# Mutating a minibinder against a bacterial ThiamineS protein

Target, a bacterial ThiamineS protein: MCEQTKTTVRMFGCLHTYRREQGLEPKVEMTLPAAGCTALELARELELPLEKVEAVFINHLVYPLDHHVSPGDRVAFIPTGVPGPYRLLIGIASGKTQPQTPDSP

Starting binder: SIEERIKALKRMMDNLKDDVEYSDLSPKKKKKLINKIREDEKEIIRLIKEGKMKEMYEKMIKLLKEIKEELKDDEDVVALLDLMIKSAEELIKQ

Predicted complex (target, then binder):
């Protein structure tokens, strides 16, 4: 039996609180198009307050919101005010400390 | 400014307390950990005001590691805490 792959999305900190205040689920399982989407498109579909979103985890690696999300990815949105994600992104741009894997889902 | 740093710290601490509240920990463990976060926030704010930034980062790292141990079963939160810890450790090396 072949199960359809689900993309999981959660929100950290105040983004989780925001969804609870809207009466929405704090963790979501979604079926994405086969081609996927950007993390920004996903955040818009989830109606997240974009000014409060700093970055996204995709399979436990941090990326900017224009990064691609594929079906089956594990996604977590990171709120503003978490200095680590912003600082690490700057370090990645300067030194390429965590190269992206071009072929990995 | 010092005032802006304290506001940013309070936002970070509020996010951490929210994530503890939403965890699978027992209510007793949540209360204990949230109280620890509140207590450490006061000490970290004092260190910021005194300009003791290396000591402030060292205290923050200790707190983040304690939270990580309590929430070790949540892979997503562990990944977030590891990112925060690694970033603070890099700042100390400078």
């Amino acid at each position: 039996m072949c199960e359809q792959t689900k993309t999981t999305v959660r929100m950290f900190g105040c983004l989780h609180t925001y969804r609870r205040e809207q009466g929405l689920e704090p963790k979501v399982e979604m079926t994405l198009p086969a081609a996927g989407c950007t993390a920004l498109e996903l955040a818009r579909e989830l109606e997240l307050p974009l000014e409060k979103v700093e970055a996204v985890f995709i399979n436990h690696l941090v990326y900017p919101l224009d990064h691609h999300v594929s079906p089956g990815d594990r996604v977590a949105f990171i709120p503003t005010g978490v200095p680590g994600p912003y600082r690490l992104l700057i370090g990645i741009a300067s030194g390429k400390t965590q190269p992206q894997t071009p072929d990995s889902p | 400014s010092i005032e802006e740093r304290i506001k940013a710290l309070k936002r970070m601490m509020d996010n951490l307390k929210d994530d503890v509240e939403y965890s699978d920990l027992s209510p007793k463990k949540k209360k204990k950990l949230i109280n620890k976060i509140r207590e450490d926030e006061k000490e970290i704010i004092r260190l910021i005001k005194e300009g003791k930034m290396k000591e402030m980062y060292e205290k923050m790292i200790k707190l983040l590691k304690e939270i990580k141990e309590e929430l070790k079963d949540d892979e997503d939160v562990v990944a977030l805490l590891d990112l925060m810890i690694k970033s603070a450790e890099e700042l100390i090396k400078q």

All structures and changes in binding described here are computational predictions, not experimental observations.

## R11D and L80F

In the starting binder, R11 rests against target G81, and L80 against target F12, F57 and I78. The calculation strongly disfavors this variant. The binder shifts and D11 only grazes G81, while F80 keeps the leucine's partners. The charge reversal or the ring's bulk could be responsible.

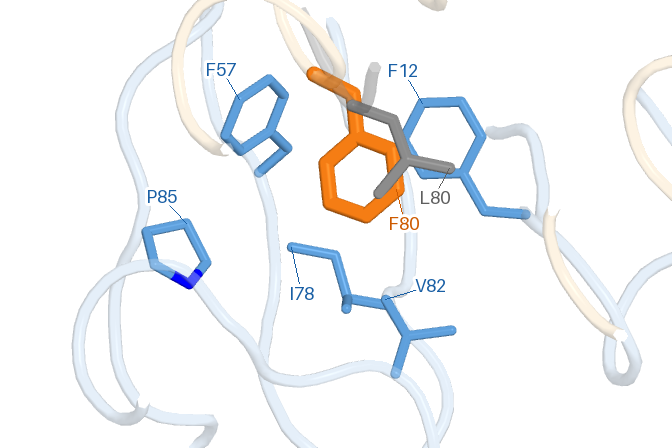
L80F near target F12, F57 and I78, with the old side chain gray, the new one orange and target residues blue. Only one of the repeated predictions is pictured each time, with dashes for its possible hydrogen bonds; the text follows the consensus of the predictions, so the two can differ.

## Y22N and V77M

Binder Y22 lies against target H16, T17 and R20 and hydrogen-bonds to T17; V77 skims target R10 and F12. The score is essentially unchanged, so the starting design remains the incumbent. N22 hydrogen-bonds to T17 and R20, and M77 packs against F12, but contacts lost elsewhere as the binder shifts may offset these gains.

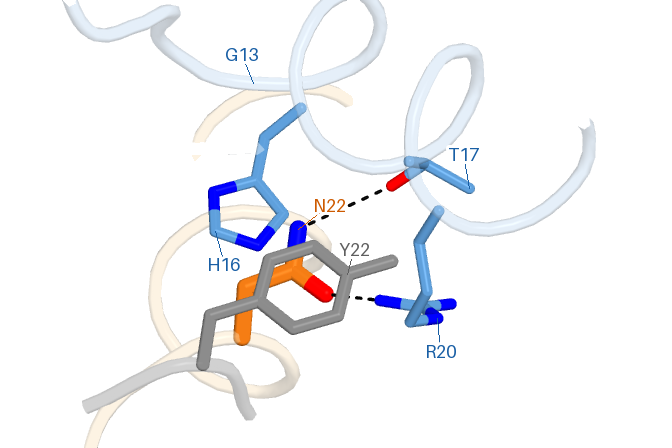
Y22N beside target H16, T17 and R20.

## Y22Q, V77A and K86S

Binder Y22 and V77 start with those same contacts, and K86 has no lasting partner. This variant is a far poorer predicted binder. In a shifted pose, Q22 touches and hydrogen-bonds to target H16 alone, while A77 and S86 add nothing. Losing the bond to target T17 may contribute.

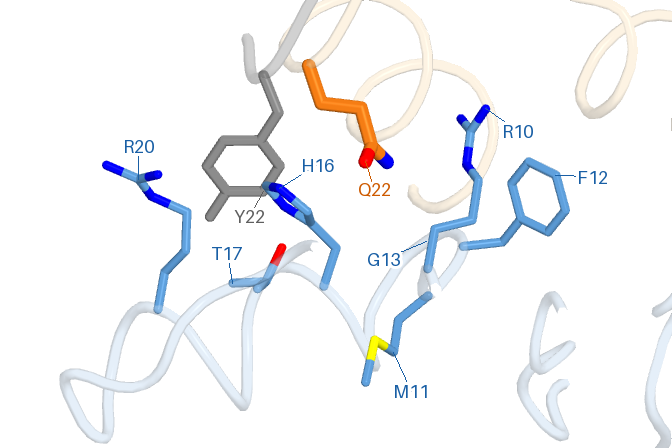
Y22Q with target H16, T17 and R20.

## N15D and L91F

Binder N15 nestles against target G13 and P79 and hydrogen-bonds to the backbone of C14; L91 touches target R87. The pair is computed to be highly unfavorable. No reliable binding arrangement emerges, so there are no new contacts to read. Aspartate lacks asparagine's hydrogen-bond donor, which may matter so close to the target backbone.

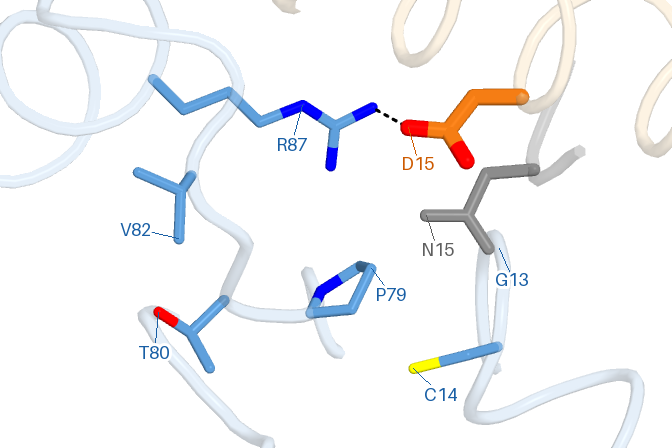
N15D among target G13, C14, P79 and T80.

## R11K and E90V

Binder R11 contacts target G81, whereas E90 has no persistent contact. The calculation favors this variant, and it becomes the incumbent. K11 keeps the positive charge and lies against both T80 and G81 of the target loop, perhaps a closer fit. V90 stays off the interface, though an indirect contribution cannot be excluded.

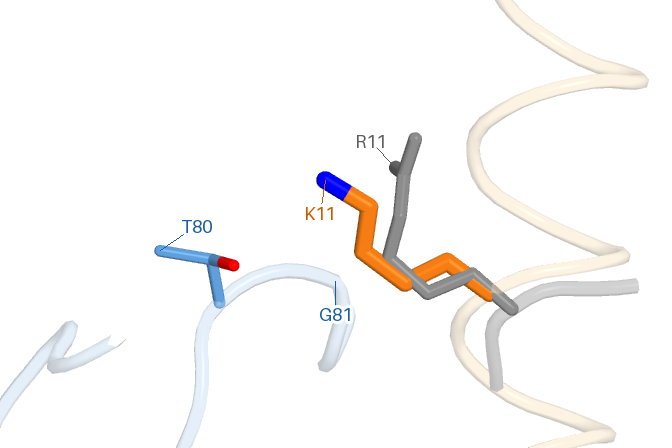
R11K next to target T80 and G81.

## Y22N, V77M and S87H

In the incumbent, Y22 spans target H16, T17 and R20, V77 meets target F12, and S87 brushes target P83 and P85. The variant is superior by the score, and all three mutations carry forward. N22 again bonds to T17 and R20, and M77 stays on F12. H87 reaches target P83, G84 and S104, while binder R5 and L9 pick up target P105. Since the other two mutations were neutral together, the larger histidine is the likeliest source of the gain, although the background has also changed.

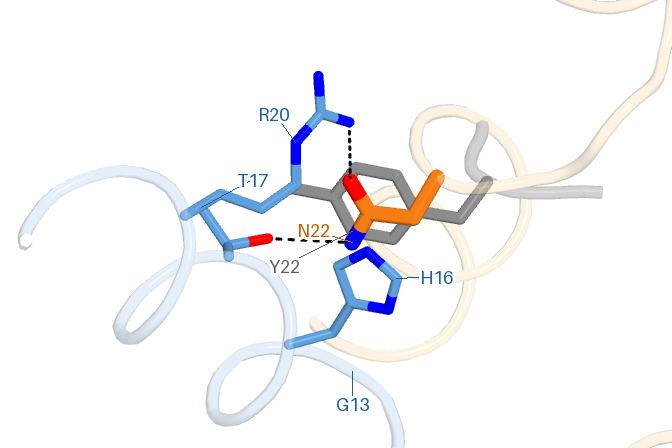
Y22N shown with target G13, H16, T17 and R20.

## K11M and L91M

Binder K11 lies along target T80 and G81, here with a hydrogen bond to T80; L91 grazes target S104. Predicted binding is about the same, and the incumbent stays. M11 preserves the packing without the bond, and M91 has no regular partner. The long aliphatic portion of residue 11 may matter more than its charged tip.

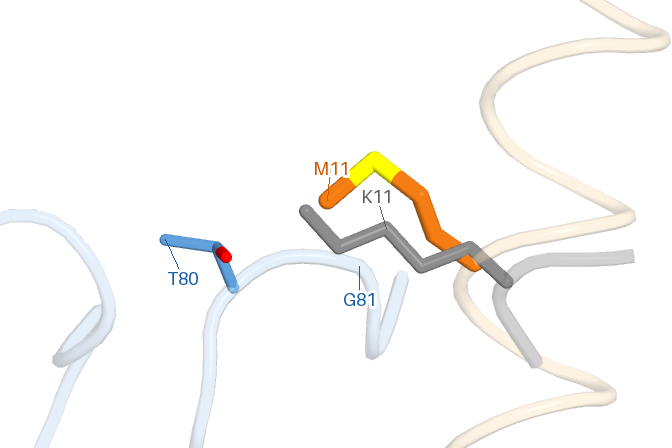
K11M alongside target T80 and G81.

## Y57M and L91A

Binder Y57 hydrogen-bonds to the backbone of target P105, and L91 lightly touches target S104. This combination is inferior by the score. M57 only skims target P85, A91 has no stable contact, and the shifted binder loses P105 interactions from R5, L9 and M60. The tyrosine hydroxyl may help hold the end of the target chain in place.

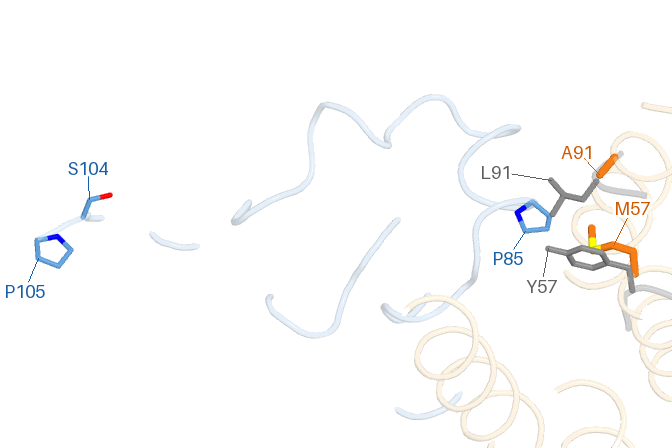
Y57M and L91A with target P85, S104 and P105.

## M12E and E75Y

Binder M12 packs against target P83, while E75 makes glancing contact with target H60. The result is a much poorer predicted binder. E12 and Y75 keep those partners, but binder R5 and L9 release target P105. Placing a carboxylate against a nonpolar proline ring probably carries a desolvation cost, though Y75 may share responsibility.

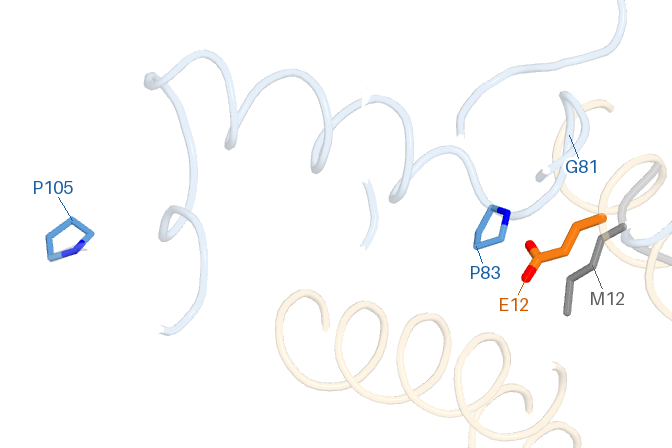
M12E near target G81, P83 and P105.

## M12A and D18T

Binder M12 sits on target P83; D18 touches target G13 and hydrogen-bonds to T17 and the C14 backbone. The calculation disfavors the pair. The binder moves, with A12 contacting target V82 and P83 and forming a backbone-to-backbone bond with G81. T18 keeps only G13, and its lost hydrogen bonds plausibly outweigh the new contacts.

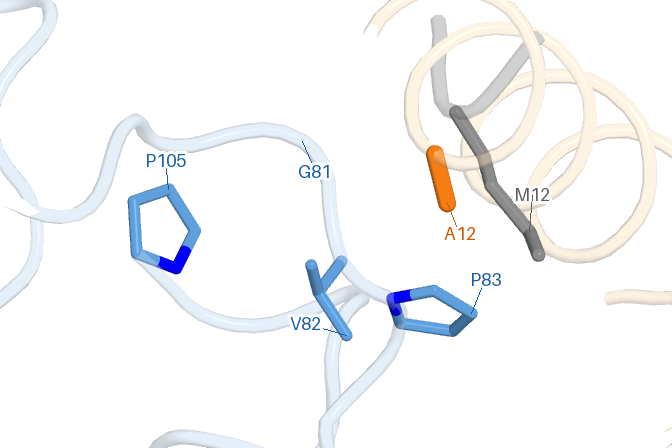
M12A beside target G81, V82 and P83.

## M12L, N22E and E75D

Binder M12 contacts target P83, N22 touches target H16 and bonds to T17 and R20, and E75 brushes target H60. By the score, this variant is far inferior. E22 forms a salt bridge with R20 but loses T17, L12 leaves P83 and merely grazes target G81 and V82, and D75 changes little. The new ion pair apparently cannot make up for what is lost.

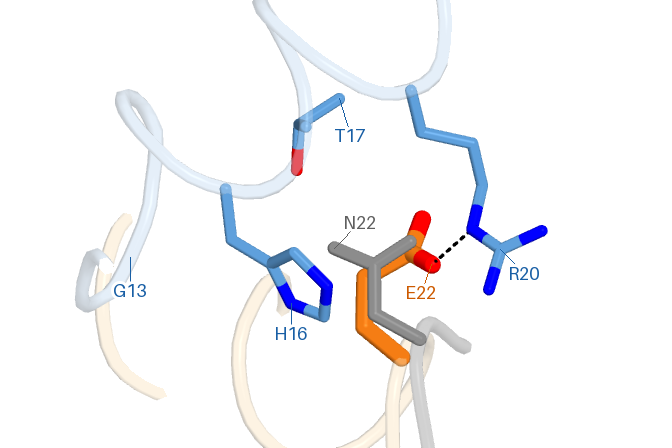
N22E with target H16, T17 and R20.

## R5Y and D18T

Binder R5 packs against target P105 and bonds to its backbone, while D18 bonds to target C14 and T17. These mutations are computed to be unfavorable. The pose changes, Y5 has no lasting contact, and T18 again retains only target G13. Both D18T variants lose the same bonds and fall behind, which suggests the aspartate matters, although neither isolates it.

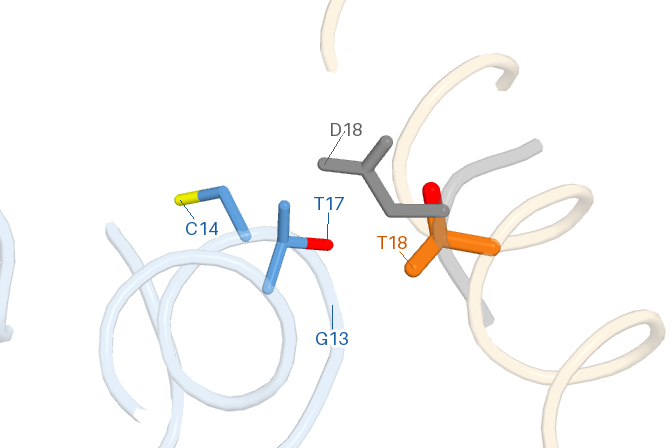
D18T near target G13, C14 and T17.

## N15M, M53F and L83F

Binder N15 touches target G13 and P79 and bonds to the backbones of C14 and T80. M53 grazes target P105, and L83 packs against target F57 and P85. The variant is heavily disfavored by the calculation. M15 keeps only P79, F53 has no steady partner, and F83 trades P85 for target V62. Losing both backbone hydrogen bonds is a likely cost of the nonpolar methionine.

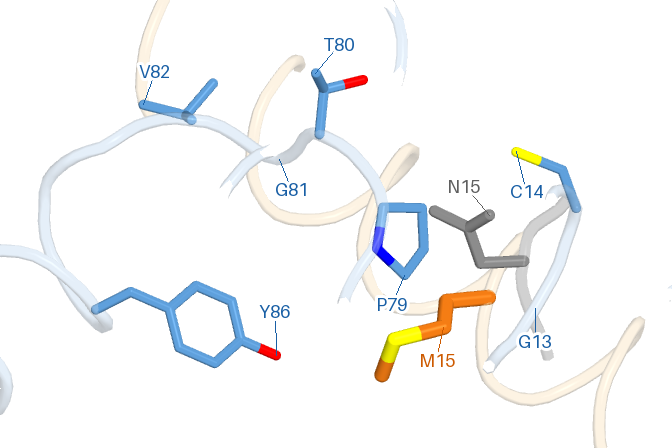
N15M among target G13, C14, P79 and T80.

## E75S and L83M

Binder E75 skims target H60, and L83 rests on target F57 and P85. This variant is a better predicted binder and takes over as the incumbent. M83 keeps both partners and adds target V62, G84 and L88, while S75 only brushes target H60 and R74. Flexible methionine seems to fill this hydrophobic patch more fully, though the serine may also help.

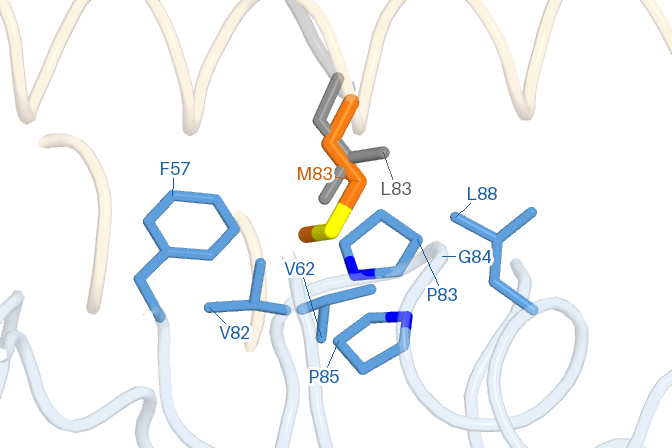
L83M with target F57, V62, G84, P85 and L88.

## N15D and D18E

Binder N15 contacts target G13, P79 and V82 and bonds to the C14 and T80 backbones; D18 bonds to target C14 and T17. The score rates this variant far inferior. D15 keeps G13 and C14 but loses P79, V82 and the T80 bond. E18 gains a salt bridge with target R20 while giving up C14. Again a new ion pair accompanies lost backbone hydrogen bonds, which are probably worth more.

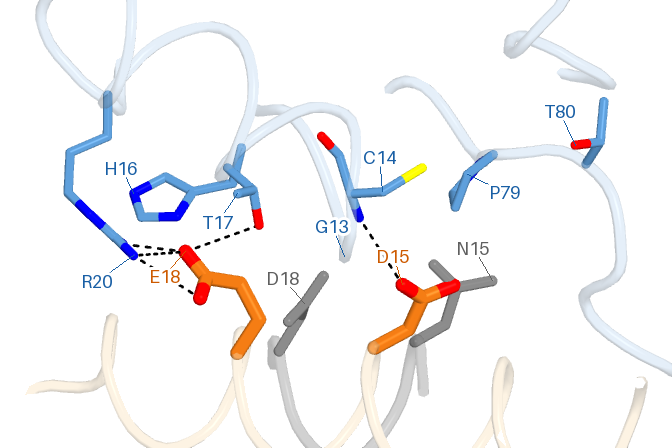
N15D and D18E with target G13, C14, T17, R20, P79 and T80.

## N15Y and D19N

Binder N15 bridges the backbones of target C14 and T80, and D19 bonds to the backbone of target G13. The change is computed to be very unfavorable. The variant cannot be placed on the target with confidence. Tyrosine may be too large for the asparagine's site, although the lost charge at binder position 19 could also matter.

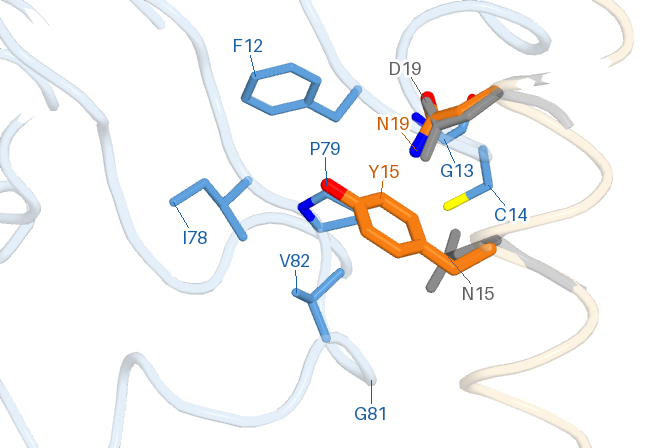
N15Y and D19N overlaid on the incumbent's pose, with target G13, C14, P79 and V82.

## E4I and A8Q

Binder E4 has no consistent contact, and A8 lightly touches target S104 and P105. The calculation finds little difference, leaving the incumbent in place. I4 stays off the interface, and Q8 packs against P105 while binder R5 lets go of it, possibly an even exchange.

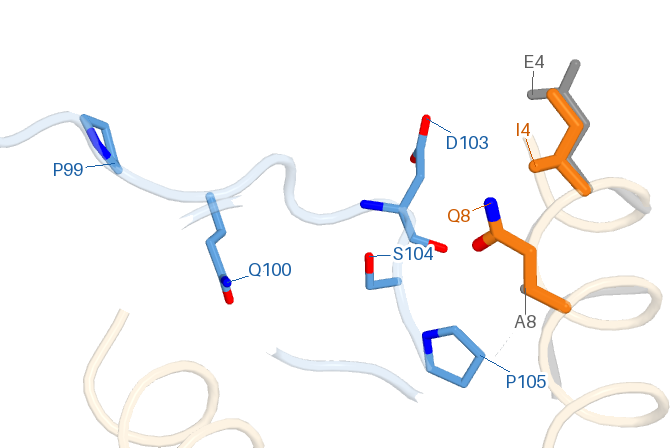
A8Q and E4I near target D103, S104 and P105.

## The best design

The best design carries R11K, Y22N, E75S, V77M, L83M, S87H and E90V. It is a far better predicted binder than the start, with a confidently modelled interface.

Final binder: SIEERIKALKKMMDNLKDDVENSDLSPKKKKKLINKIREDEKEIIRLIKEGKMKEMYEKMIKLLKEIKEELKDDSDMVALLDMMIKHAEVLIKQ

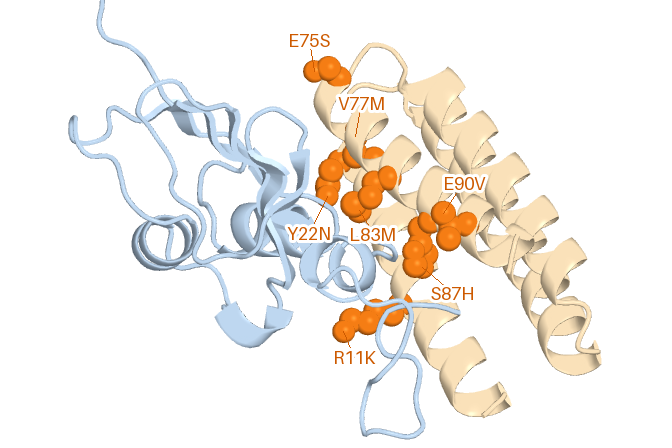
The final complex, with the target pale blue, the binder pale orange and side chains that differ from the start as orange spheres.

## What this target wants

Because mutations came in groups, preferences at single positions are inferences. On binder helix 1, the predictions favor short polar side chains that hydrogen-bond to the target: N15 to the C14 and T80 backbones, D18 to C14 and T17, and D19 to G13. Every variant replacing N15 fares much worse. Binder position 22 does best with a residue that bonds to target T17, such as asparagine or tyrosine. Position 11 accepts lysine or methionine against target T80 and G81, and position 12 favors methionine against target P83.

On helix 4, the predictions favor nonpolar packing: binder M77, A79, L80, M83 and M84 cover target F12, F57, V62, I78 and the V82–P85 stretch, with H87 alongside. Binder D74 and D76 pair with target R10, and D76 also with R74, although neither was varied. Binder R5, L9, Y57 and M60 meet target P105, but the R5 contact can disappear with little predicted cost.

The predictions argue against acidic residues at binder positions 11, 12 and 15, aromatic bulk at 15, 80 and 83, and trading established hydrogen bonds for a salt bridge with target R20.